# Side-chain requirements of a minibinder against SlyA

The starting design was a 94-residue minibinder that laid two helices against a mostly helical face of the transcriptional regulator SlyA, from the Terrabacteria group. All structures and binding outcomes described here were computed, and none was measured.

Target sequence: MLLIRKMWLDMKGVIRTARKKINTELEPFDLTGIEGDLLFLLITGSNNLRQEQLAEQLDIGKAVVSRAVDSLESKGYVIRTRHTIDKRAYVISLTDKALKISHCITDIYDNLYNIARTGIADKDFIFVESLLSRISKNLQHNGDNSD

Starting design: SEELEEDIEWLRKVIKKYKRAIRRKKRQIKWLRRKIREVEREGGESEEGREELERLREELRRVKEKLRLMKIYLRISKRELREALKKREEEEEQ

On the binder's first helix, Trp10, Val14 and Lys17 covered a largely nonpolar patch formed by the target's Pro28, Phe29, Ile101 and Cys104, while Arg24 and Lys25 paired with the target's Asp107. On the second helix, Leu69, Met70 and Tyr73 gathered around the target's His103. Each round made replacements in the baseline, the best design up to that point.

## The two helices and their flanks

In round 1, Q28W/M70Y was predicted to weaken the association relative to the baseline. The binder's Gln28 had only grazed the target's Asn114, whereas Met70 had rested against the target's His103 and Asp107. The variant could not be placed reliably, so the effects of the two aromatic rings could not be separated, and it was set aside.

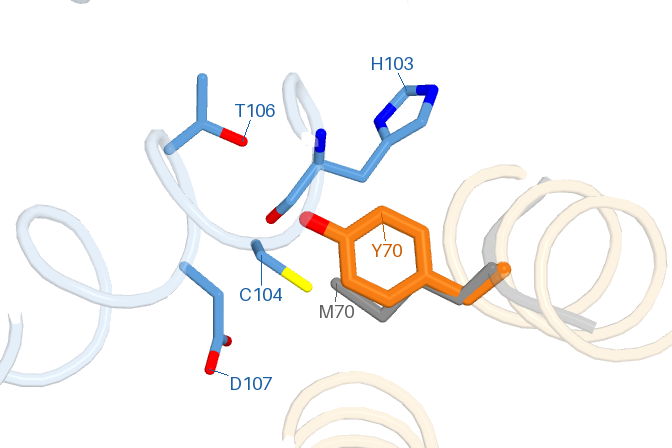
M70Y, laid onto the earlier design's pose near the target's His103 and Asp107, with the old side chain in gray, the new one in orange and target residues in blue. Here and below, any dashes link polar atoms that lie close in one sampled model; the text goes by what most predictions agree on, which may be fewer bonds.

The R55S variant of round 2 was modelled as about as good a binder as the baseline. Neither arginine nor serine at this second-helix position held a lasting contact with the target, which probably explained the indifference. Arg55 stayed.

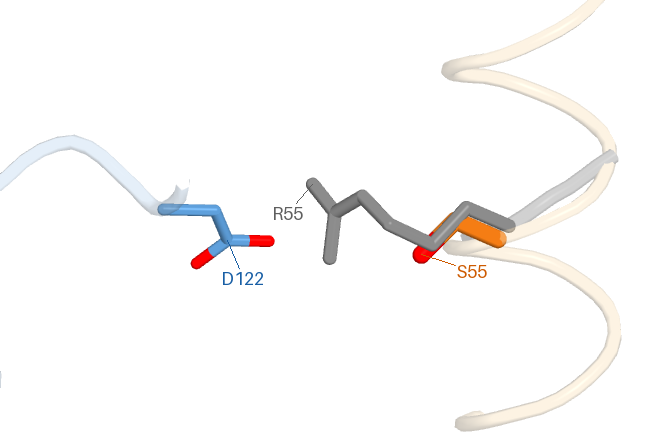
R55S, shown with the target's Asp122.

For K17Q/Q28W, in round 3, the prediction was a large gain in affinity. The binder's Gln17 kept the packing against the target's Pro28 and Phe29 but gave up lysine's contact with Cys104 and its salt bridge to Glu25, which paired with the binder's Arg24 instead. Further along the first helix, Trp28 lay against the target's Asn114 and Arg117.

A neutral side chain may have suited the nonpolar patch, and the broad indole may have covered more surface, but neither replacement was tested alone. Despite losing the contacts from the binder's Trp10 and Lys13 to the target's Tyr77 and Pro28, respectively, this variant became the baseline.

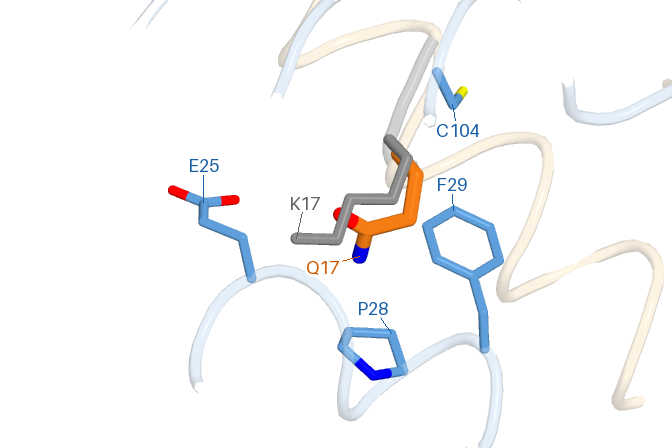
K17Q among the target's Glu25, Pro28, Phe29 and Cys104.

For E59R, in round 4, the model expected binding to hold. On the second helix, a salt bridge to the target's Arg117 gave way to packing between like charges, and the binder's Trp28 lost touch with that arginine. A new bridge from the binder's Arg55 to the target's Asp122 may have compensated. The baseline was unchanged.

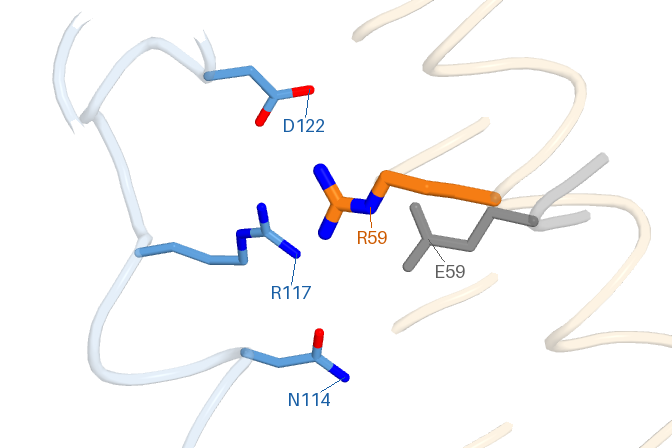
E59R beside the target's Asn114, Arg117 and Asp122.

In round 5, the complex with the Q17L/A21F/E59P/E80I variant was computed to be far less tight than the baseline's. The binder's Leu17 touched the target's Phe29 but not Pro28. Where the binder's Ala21 had sat against Asp107, phenylalanine also reached the target's Cys104 and Ile108, and the pose shifted. Pro59 and Ile80 forfeited salt bridges to the target's Arg117 and Lys100.

The bulky ring may have displaced the first helix, and proline may have distorted the second, although no single cause could be assigned. None of the four was kept.

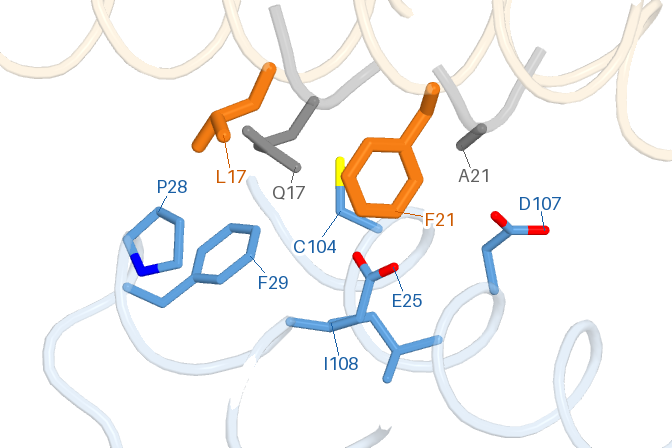
A21F and Q17L, with the target's Pro28, Phe29, Cys104, Asp107 and Ile108.

E48D/L69E, in round 6, was predicted to make the design bind much as before, and was not adopted. Binder position 48 had no stable contact with either acid. Glu69 preserved leucine's packing on the target's His103 and added a hydrogen bond, suggesting that this site tolerated a polar side chain.

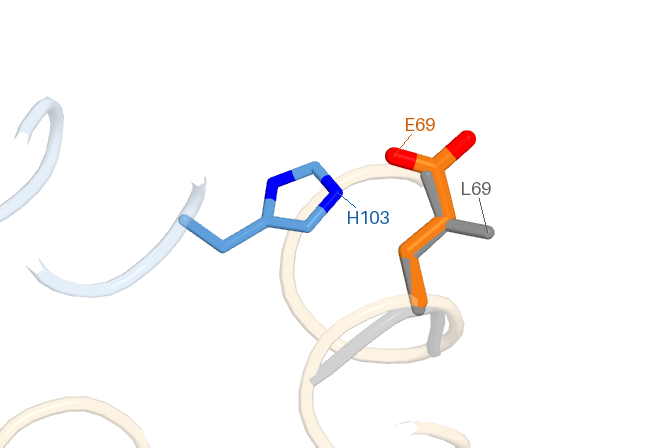
L69E next to the target's His103.

## The first helix and the edges of the interface

Relative to the baseline, R20K strengthened the predicted association in round 7 and was carried forward. Both arginine and lysine at this first-helix position formed a salt bridge with the target's Glu25. The binder's Arg55 also paired with the target's Asp122, but that bridge had appeared in rounds 4 and 6 without a net gain. The contacts therefore left the improvement unexplained.

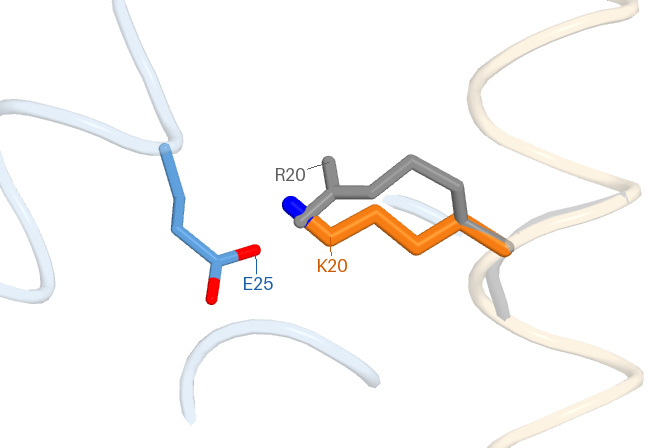
R20K facing the target's Glu25.

The K13L/Q17L/W28Q/E48Q variant of round 8 was modelled as a worse binder than the baseline and was discarded. The binder's Leu13 packed on the target's Pro28, which lysine had only brushed, but Leu17 again lost that proline. Gln28 offered a hydrogen bond to the target's Asn114 in place of tryptophan's packing on Asn114 and Arg117, and Gln48 made no lasting contact. Giving up both replacements from round 3 plausibly outweighed the new contact at position 13.

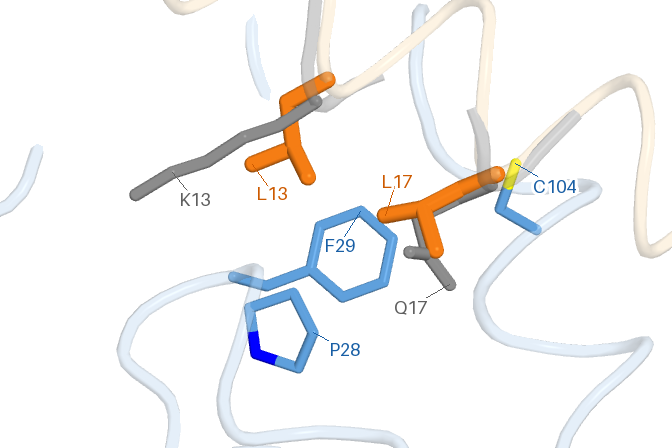
Q17L and K13L near the target's Pro28, Phe29 and Cys104.

Round 9 tested K13I/W31Y/K35R/E80D, which read as a gain in predicted affinity and became the baseline. The binder's Ile13 settled against the target's Pro28, a natural partner for a nonpolar side chain, this time with Gln17 and Trp28 in place. Tyr31 lightly touched the target's Thr118 and Gly119, which tryptophan had not engaged, and position 35 remained free of stable contacts. The shorter Asp80 kept the salt bridge to the target's Lys100. Ile13 was a plausible contributor, but its share was not isolated.

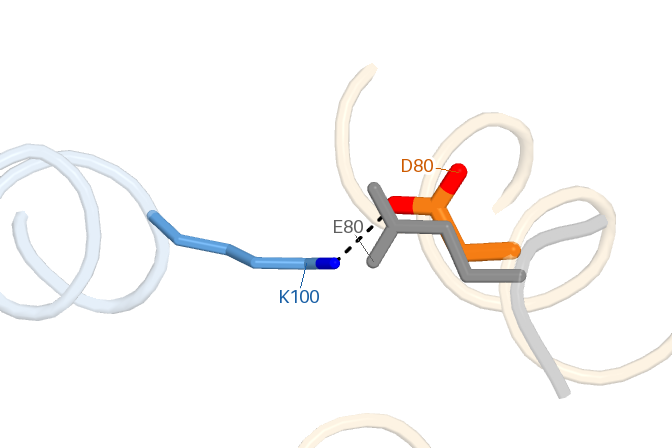
E80D opposite the target's Lys100.

## The surface around the target's His103 and Asp107

For R55S/M70Y, in round 10, the model expected binding to fall, and the baseline stood. The binder's Ser55 barely reached the target's Asp122, so arginine's salt bridge was lost. Tyr70 retained methionine's packing on the target's His103 and Asp107 and added a hydrogen bond to Asp107, while the binder's Tyr73 lost contact with the target's Lys100. Either replacement could have been responsible.

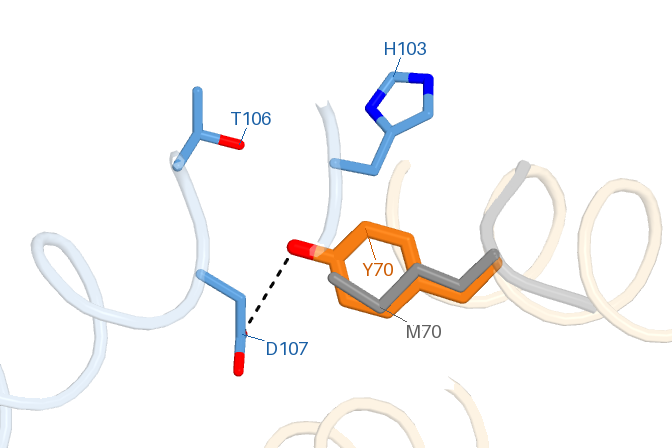
M70Y with the target's His103, Thr106 and Asp107.

The K20M/A21E/R24N/K66R variant of round 11 was computed to bind far less tightly than the baseline, and was dropped. No dependable pose emerged. In the baseline, the binder's Lys20 and Arg24 had paired with the target's Glu25, Arg24 also with Asp107, and Lys66 with Asp110. K66R conserved its charge, but the other replacements removed positive charges and put an acid where Ala21 had touched the target's Asp107. Poorer charge complementarity was the likely explanation.

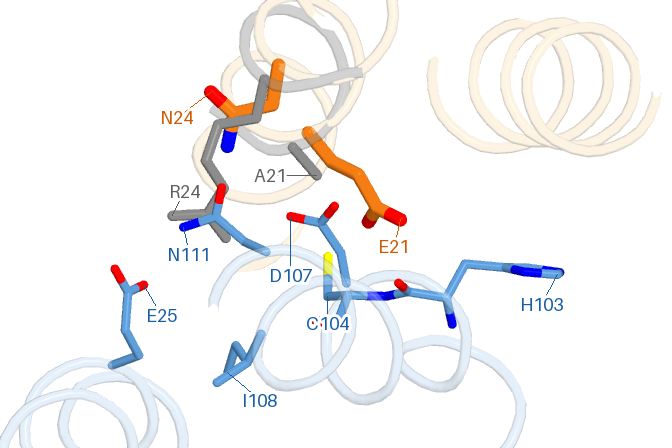
R24N and A21E, laid onto the earlier design's pose near the target's Glu25, Asp107 and Asn111.

## The nonpolar patch and its neighbours

In round 12, W10F/R55S/E59D/Y73S made the design bind about as before, according to the model, and was not retained. The binder's Phe10 kept tryptophan's contacts with the target's Lys97 and Ile101 but exchanged Phe29 for Tyr77. Ser55 hydrogen-bonded to the target's Asp122, and Asp59 maintained the bridge to Arg117. Ser73 lost most of tyrosine's packing on the target's Lys100 and His103, so that ring appeared dispensable in this combination.

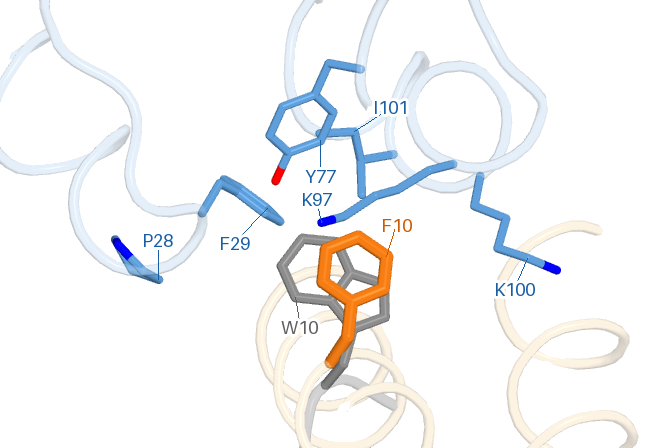
W10F among the target's Phe29, Tyr77, Lys97 and Ile101.

W10F alone, in round 13, did not appreciably alter the predicted association relative to the baseline. The smaller ring made the same exchange of partners, and the binder's Ile13 picked up the contact with the target's Phe29. Either aromatic residue seemed adequate here, and Trp10 remained.

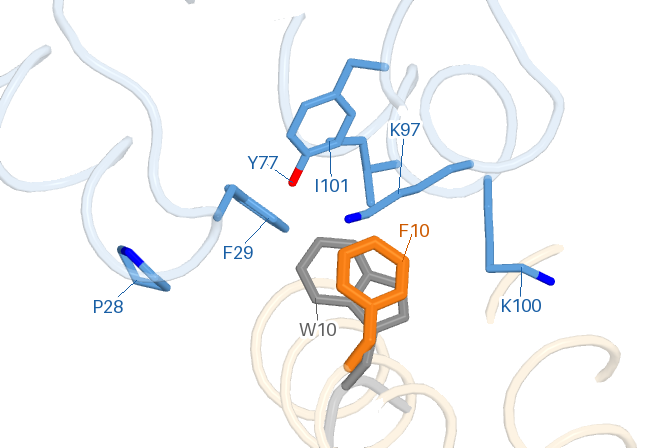
W10F as a single replacement, with the target's Pro28, Phe29, Tyr77 and Ile101.

The W10Q/Q17I/W28S/E59Y variant of round 14 was modelled as a far worse binder than the baseline and was not kept. It had no reliable pose, so only the former contacts could be read. It removed the binder's tryptophans from the nonpolar patch and from the target's Asn114, replaced Gln17 over the target's Pro28 and Phe29, and removed the acid facing Arg117. Losing aromatic packing at both sites may have left the first helix poorly anchored.

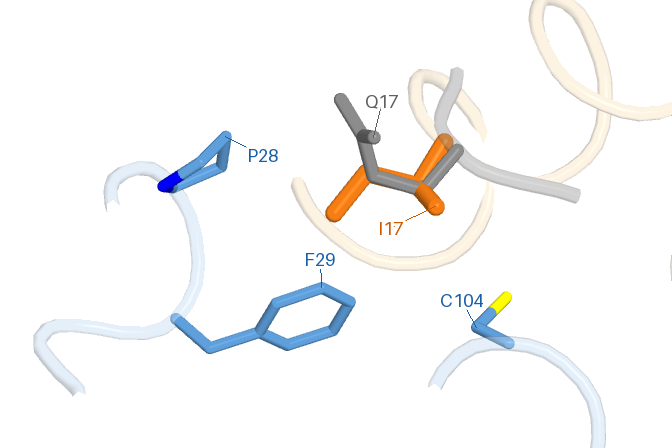
Q17I beside the target's Pro28, Phe29 and Cys104.

In round 15, M70Y alone read as a loss in predicted affinity and was not adopted. The binder's Tyr70 again packed on the target's His103 and Asp107 and hydrogen-bonded to Asp107, but the neighbouring Leu69 lost its contact with His103. The rigid ring may have disturbed packing that flexible methionine allowed. This replacement could thus have accounted for the decline in round 10, and perhaps contributed in round 1.

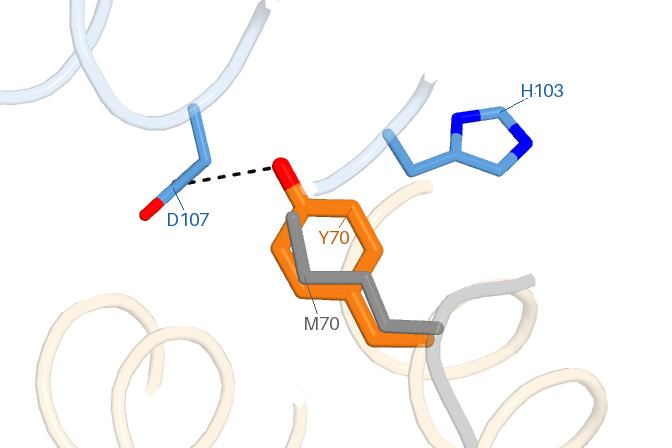
M70Y as a single replacement, with the target's His103 and Asp107.

## The interface as a whole

The best design was that of round 9, carrying K13I/K17Q/R20K/Q28W/W31Y/K35R/E80D. It had a confidently modelled interface and was predicted to bind far better than the starting design.

Final design: SEELEEDIEWLRIVIKQYKKAIRRKKRWIKYLRRRIREVEREGGESEEGREELERLREELRRVKEKLRLMKIYLRISKRDLREALKKREEEEEQ

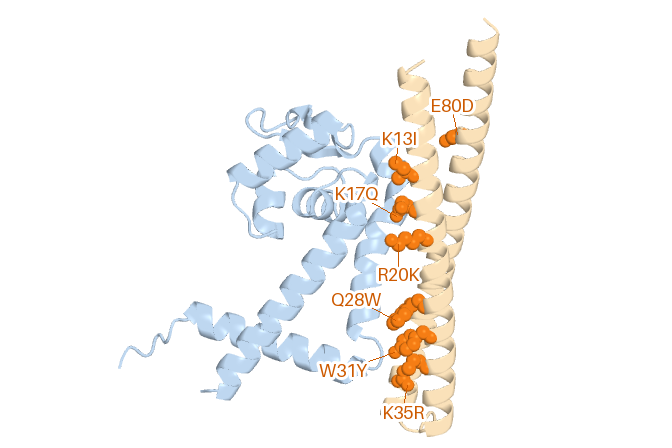
The final complex, with the target in pale blue, the binder in pale orange and the side chains that differ from the start as orange spheres.

The predictions favored a first helix with an aromatic residue at position 10 and nonpolar Ile13 and Val14 over the target's Pro28, Phe29 and Ile101, together with Gln17 and Trp28, the latter against the target's Asn114. They also favored positive charges at binder positions 20, 24, 25 and 66, facing the target's Glu25, Asp107 and Asp110, with lysine preferred to arginine at 20. Methionine suited position 70, beside the target's His103, while positions 55, 59, 69 and 73 accepted some very different side chains.

The clearest replacement to avoid was tyrosine at binder position 70. On the weaker evidence of combined replacements, the predictions also disfavored bulk or negative charge in place of Ala21, leucine or isoleucine at 17, proline at 59, and the loss of the aromatic or basic side chains that faced the target from the first helix.